How does a binder grip a hydrophobic patch that is bordered by acidic side chains? Nonpolar groups gain from burial, while charged ones need water or a complementary partner. This is the problem posed by a site on a bacterial transposon-transfer assisting protein.

Target sequence: MDKFTVEEINLMCVYEGQDRTGMIADIKNVIPHIQDSDMVELAGQVLGKLETMSDAEFTEVALEATE

Starting minibinder, 94 residues: SRRRRFRRKLMFLVFLLYHIATEKSPAKRERLKRLFMKHLPVLAKMDPRIARILKRAVESDAKKVKEIIEKYAKENPDEKIMELIEELAELVGV

Predicted structure:
């Protein structure tokens, strides 16, 4: 079972309220504005997981921000 | 390492600050501000001054904040984060 890490969930929380394809689009649009190479890598990891899951699986992801 | 954890939280808050500065929907912007305020105390434990700079920046001129962050994104960012922070400090009077 692939799960999102805490850091990945925190990134996804920025786009809470979006469906899966909307979240993918928003993350892709922000990447040119990310100056930190580790943040770019994190965004890419989230994109990869989102692109390989179904919309139904996406609705089961609990978006709860944690430190 | 502690330095890496500090940097990751800092960059996440800067990332969130960018979204707040560019969000056009007042309701979404307020949600993003609440998310920002949820994460800010983690940074404040590590560096209270930088946390104060970011807190003031979230309440300041969105256009100027956007411009500062975008300027940093175009330069070599891994070595320039503290220059970005000091530009934000100048904007908000810290």
């Amino acid at each position: 079972m692939d799960k999102f890490t805490v850091e990945e969930i925190n990134l996804m929380c920025v786009y809470e309220g979006q469906d899966r394809t909307g979240m993918i689009a928003d993350i892709k649009n922000v990447i040119p504005h990310i100056q930190d190479s580790d943040m770019v890598e994190l965004a890419g990891q989230v994109l990869g997981k989102l692109e390989t899951m179904s919309d139904a699986e996406f609705t089961e992801v609990a978006l709860e921000a944690t430190e | 390492s502690r330095r890496r954890r500090f940097r990751r939280k800092l960059m996440f808050l800067v990332f969130l600050l960018y979204h707040i500065a560019t969000e056009k929907s007042p309701a979404k912007r307020e949600r993003l501000k609440r998310l920002f305020m949820k994460h800010l105390p983690v940074l404040a434990k590590m560096d209270p001054r930088i946390a104060r700079i970011l807190k003031r920046a979230v309440e300041s001129d969105a256009k100027k904040v956007k411009e500062i962050i975008e300027k940093y994104a175009k330069e070599n960012p891994d070595e320039k984060i503290m220059e970005l922070i000091e530009e934000l400090a100048e904007l908000v009077g810290v």

All structures and effects on binding here are computed, not measured. Each round makes a substitution in the binder and compares it with the reference, the best design so far.

Problem: Would I regret ordering tryptophan in place of Leu32?

Solution: Probably; predicted binding gets worse. In helix 2, both side chains rest against target Val14, and tryptophan adds a hydrogen bond to its backbone. However, binder Tyr18 loses its hold on target His33, suggesting that the bulky ring disturbs the fit elsewhere.

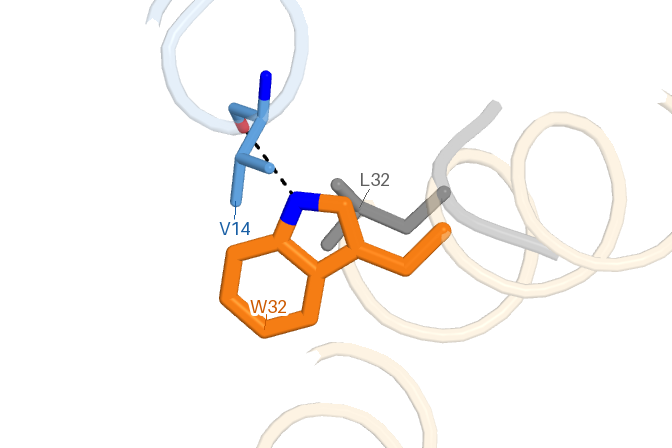
Tryptophan (orange) in place of Leu32 (gray), with target Val14 in blue. Throughout, dashed lines are the polar contacts of just the one model drawn; the description keeps to bonds found in a majority of the models.

Problem: Could you tell me whether alanine in place of Pro77 improves affinity?

Solution: Yes, predicted affinity improves, and Ala77 joins the reference. Proline in helix 5 lies against target Gln35, which alanine only grazes, while binder Glu70 gains a hydrogen bond to target His33. Removing the rigid proline ring may let this region settle more favorably.

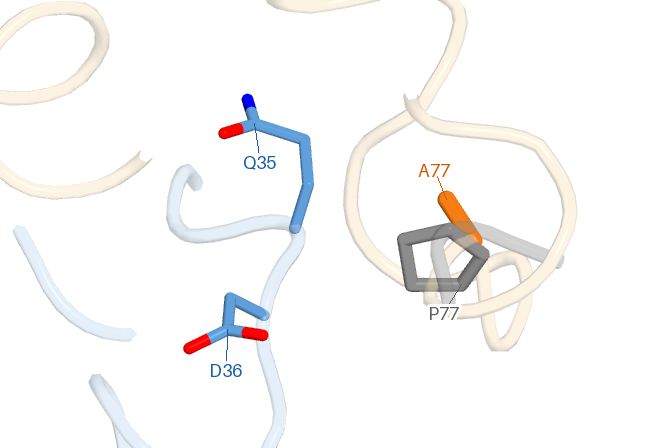
Alanine in place of Pro77, with target Gln35 and Asp36.

Problem: Does binding survive intact with tyrosine in place of Asp78?

Solution: No, it is predicted to weaken. Although this helix 5 aspartate sits near the like charge of target Asp36, it hydrogen-bonds to target Ser37. Tyrosine finds no lasting partner, and the bond from binder Glu70 to target His33 disappears. A new bond from binder Asn76 to the Ser37 backbone apparently cannot compensate.

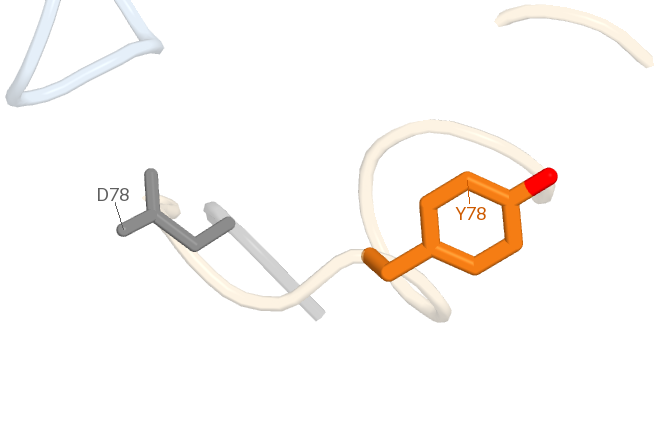
Tyrosine in place of Asp78, with the old binder laid onto the new pose and no target residue near enough to draw.

Problem: How does the variant with tyrosine in place of Phe15 bind compared with the reference?

Solution: It is predicted to bind more tightly and becomes the reference. This helix 1 ring keeps its contacts with target Leu11, Val14, Tyr15, Val30, Ile34 and Met39, and adds a hydrogen bond to the target's own Tyr15. Neighboring contacts also shift, but the likely benefit is a polar bond gained without sacrificing hydrophobic burial.

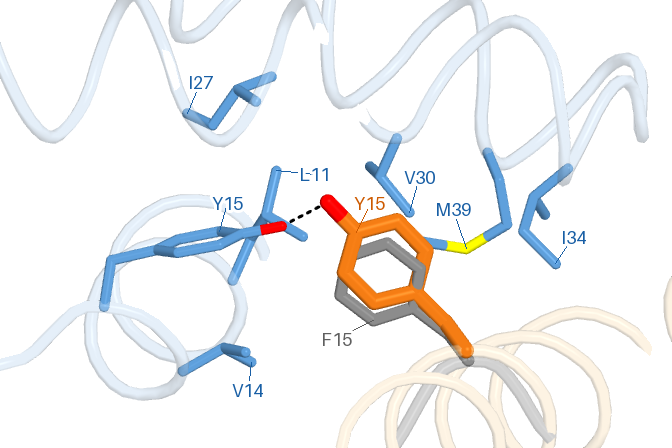
Tyrosine in place of Phe15, with target Leu11, Val14, Tyr15, Ile27, Val30, Ile34 and Met39.

Problem: Is histidine in place of Asn76 tolerated without loss of affinity?

Solution: Yes, computed affinity is about the same, so the reference stays. This loop asparagine only brushes target Gln35, and histidine makes no stable contact, so little seems to be at stake.

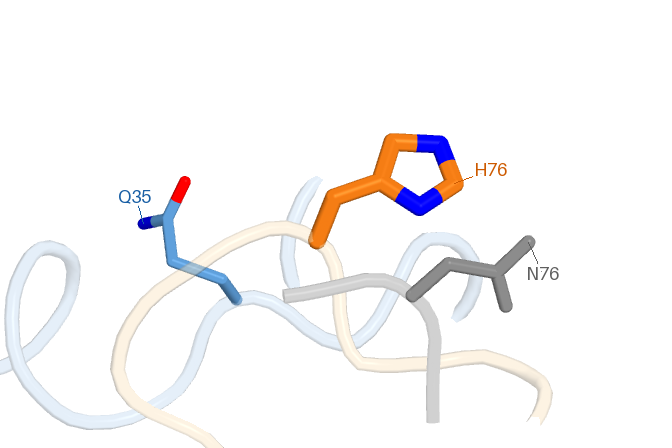
Histidine in place of Asn76, with target Gln35.

Problem: In your opinion, does glutamine in place of His19 push affinity up or down?

Solution: Down sharply, in the prediction. From helix 1, histidine fits against target Val14, Tyr15 and Val30 and hydrogen-bonds to that tyrosine. Glutamine scarcely reaches them. Its amide can form hydrogen bonds too, so the shape of the flat ring probably matters.

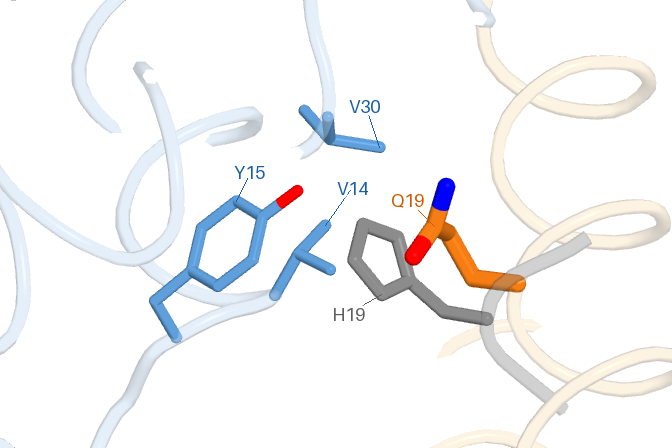
Glutamine in place of His19, with target Val14, Tyr15 and Val30.

Problem: Would I regret ordering arginine in place of the binder's Tyr15?

Solution: Probably; predicted binding gets far worse. Tyrosine fills the hydrophobic patch, whereas the arginine variant cannot be placed reliably on the target, leaving its contacts unknown. The cost of burying a charge among nonpolar groups is a plausible cause.

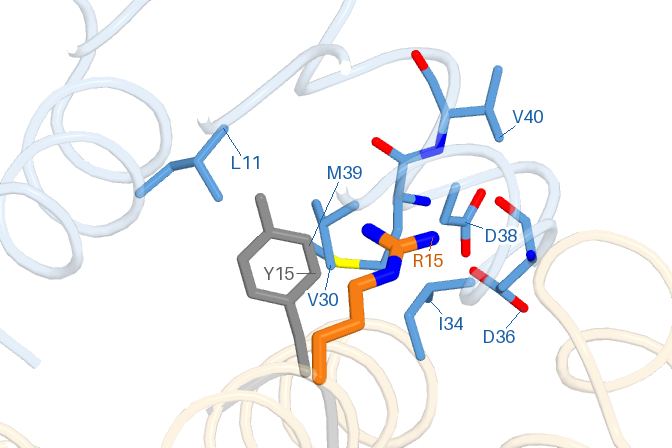
Arginine in place of binder Tyr15, laid onto the earlier design's pose, with target residues including Leu11, Val30, Ile34 and Met39.

Problem: Could you tell me whether tryptophan in place of Ala73 improves affinity?

Solution: No, modelled affinity drops steeply. Alanine in helix 4 touches target Ile34 and makes a backbone-to-backbone hydrogen bond with target Gln35. Tryptophan spreads across target His33, Ile34 and Gln35 but loses that bond, and binder Tyr18 parts from Ile34. The large ring may wedge the backbones apart.

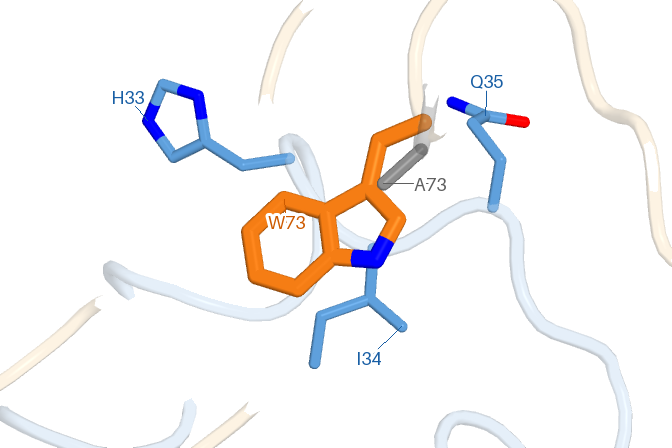
Tryptophan in place of Ala73, with target His33, Ile34 and Gln35.

Problem: Does binding survive intact with valine in place of Ala73?

Solution: Yes, predicted binding is essentially unchanged, and the reference keeps alanine. Valine preserves both the contact with target Ile34 and the backbone bond to target Gln35, so there appears to be room for modest extra bulk.

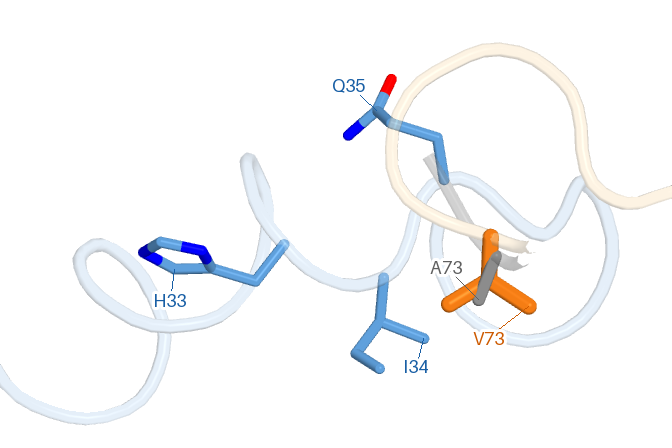
Valine in place of Ala73, with target His33, Ile34 and Gln35.

Problem: How does the variant with tryptophan in place of Arg7 bind compared with the reference?

Solution: It is expected to bind more weakly. Arginine in helix 1 forms salt bridges with target Asp36 and Asp38, while tryptophan merely skims Asp36. This acidic edge seems to reward positive charge over nonpolar area.

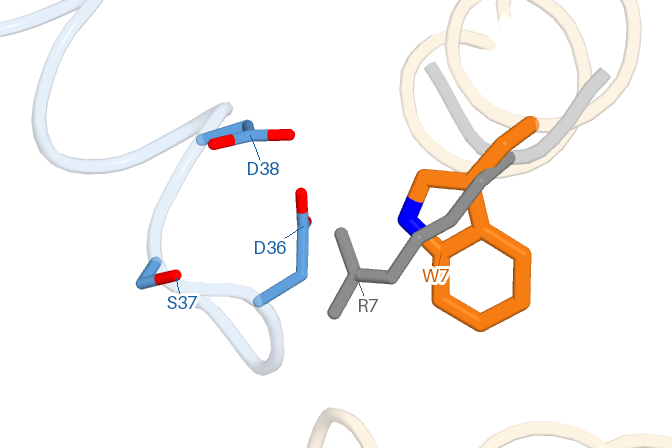
Tryptophan in place of Arg7, with target Asp36, Ser37 and Asp38.

Problem: Is leucine in place of Tyr18 tolerated without loss of affinity?

Solution: No, a large loss is predicted. This helix 1 tyrosine covers target Val30, His33 and Ile34 and hydrogen-bonds to His33. Leucine hardly meets His33, and binder Glu70 also loses its bond to that residue. Leucine probably lacks the ring's reach and broad face.

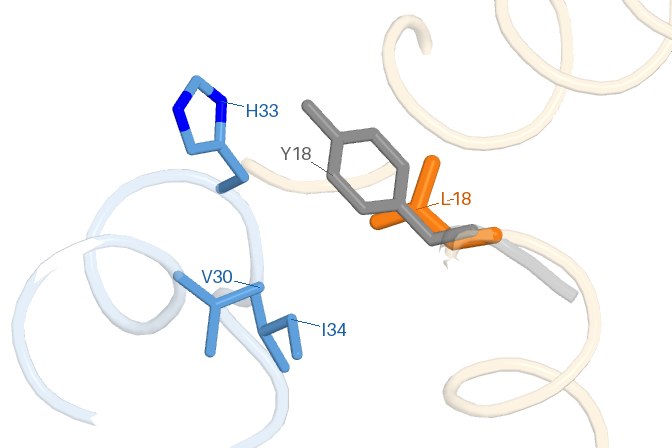
Leucine in place of Tyr18, with target Val30, His33 and Ile34.

Problem: In your opinion, does lysine in place of Leu35 push affinity up or down?

Solution: Down, by a wide computed margin. Leucine in helix 2 nestles against target Cys13 and Val14. Lysine keeps Cys13 but trades Val14 for a salt bridge with target Glu16. Binder Tyr15 also leaves Val14, and binder Arg31 loses its bonds to the target backbone. These losses apparently outweigh the new charge pair.

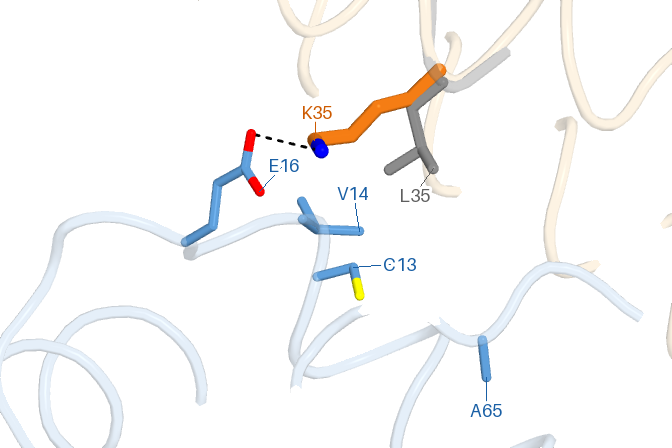
Lysine in place of Leu35, with target Cys13, Val14, Glu16 and Ala65.

Problem: Would I regret ordering alanine in place of Asn76?

Solution: Not really; predicted binding stays about level, and the reference stands. A faint contact with target Gln35 gives way to packing against target Ser37. As with histidine, this loop position seems permissive.

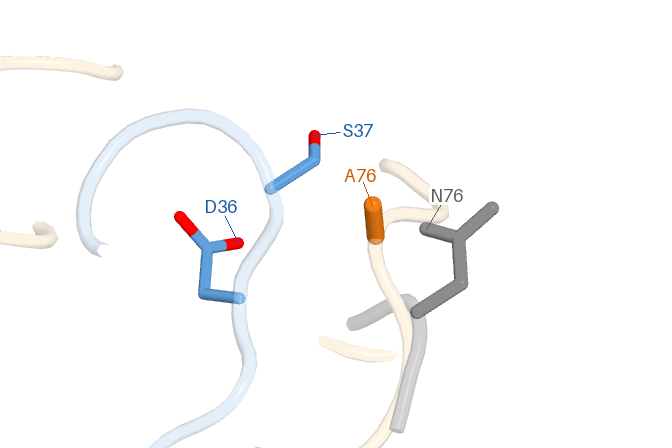
Alanine in place of Asn76, with target Asp36 and Ser37.

Problem: Could you tell me whether methionine in place of Ala73 improves affinity?

Solution: Yes, modelled affinity improves, and Met73 is carried forward. Like alanine and valine, it touches target Ile34 and keeps the backbone bond to target Gln35, so its own contacts do not explain the gain. Nearby, binder Ala77 and Asp78 gain packing on target Gln35 and Ser37, respectively, though binder Tyr18 loses its hydrogen bond to target His33. A flexible chain may fit where rigid tryptophan cannot.

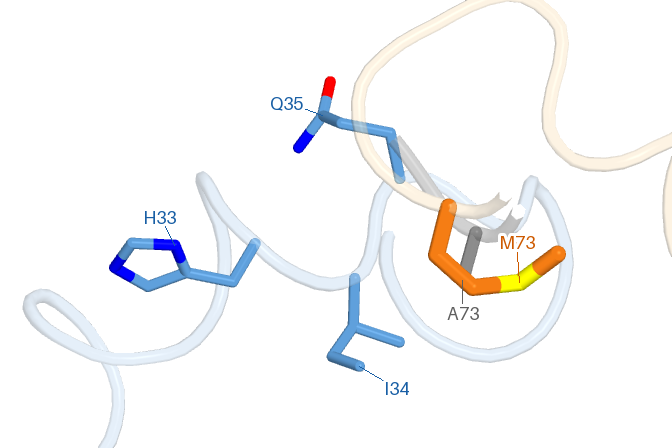
Methionine in place of Ala73, with target His33, Ile34 and Gln35.

Problem: Does binding survive intact with leucine in place of Ala77?

Solution: No, it is predicted to weaken greatly. Alanine now sits against target Gln35 and Asp36; leucine exchanges that packing for a hydrogen bond from its backbone to Gln35. Farther away, binder Arg7 and Arg8 lose contacts with target Asp38, suggesting that the added bulk shifts the binder.

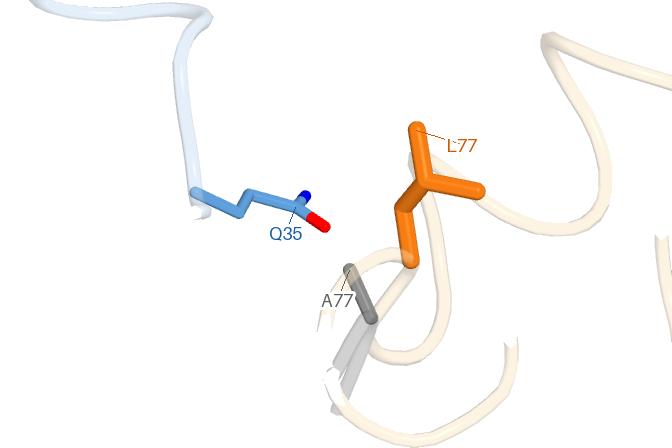
Leucine in place of Ala77, with target Gln35 and the old binder laid onto the new pose.

Problem: How does the variant with methionine in place of Leu32 bind compared with the reference?

Solution: It is predicted to bind about equally well, so leucine stays. Methionine touches target Val14 only lightly, and binder Tyr15 loses contact with that valine. The contacts do not explain why this costs so little.

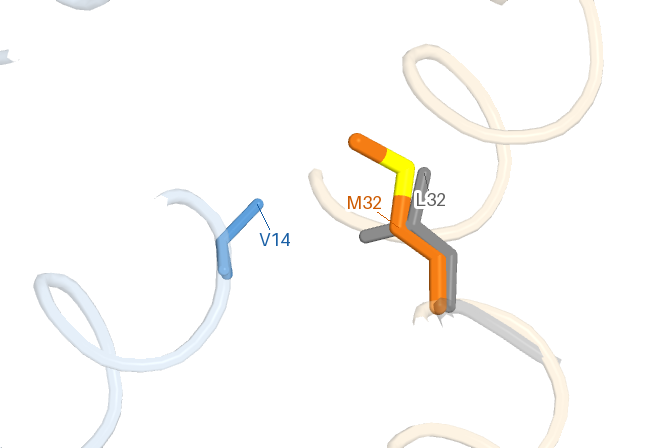
Methionine in place of Leu32, with target Val14.

The best design combines alanine in place of Pro77, tyrosine in place of Phe15 and methionine in place of Ala73. It is predicted to bind far better than the start, with a confidently modelled interface.

Final sequence: SRRRRFRRKLMFLVYLLYHIATEKSPAKRERLKRLFMKHLPVLAKMDPRIARILKRAVESDAKKVKEIIEKYMKENADEKIMELIEELAELVGV

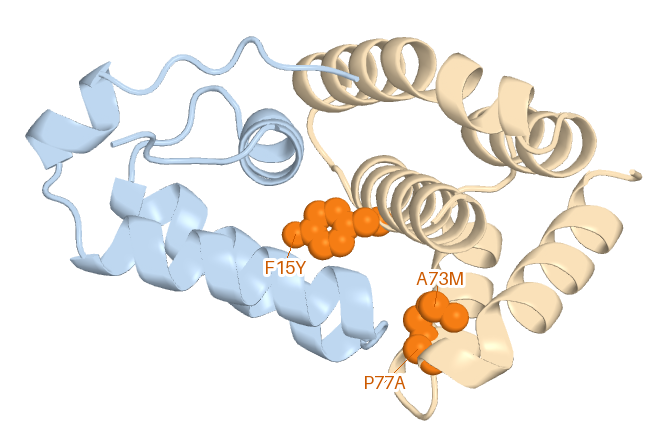
The final complex, with the target pale blue, the binder pale orange and the changed side chains as orange spheres.

The predictions favor a core of rings on binder helix 1: Tyr15, Tyr18 and His19 cover the target's patch around Val14, Tyr15, Val30 and Ile34, with binder Tyr15 and His19 also supplying hydrogen bonds. Nonpolar binder Leu35 adds cover over target Val14. At the rim, they favor positive binder Arg7 facing target Asp36 and Asp38, and binder Asp78 bonding to target Ser37.

Elsewhere on the binder, small alanine does best of those tried at 77, and flexible methionine at 73, with its backbone bond to target Gln35 intact. Position 76 accepts histidine or alanine, and 32 accepts methionine. The predictions disfavor positive charge at 15 or 35, loss of the rings at 18 or 19, aromatic replacements at 7 or 78, tryptophan at 32 or 73, and leucine's bulk at 77.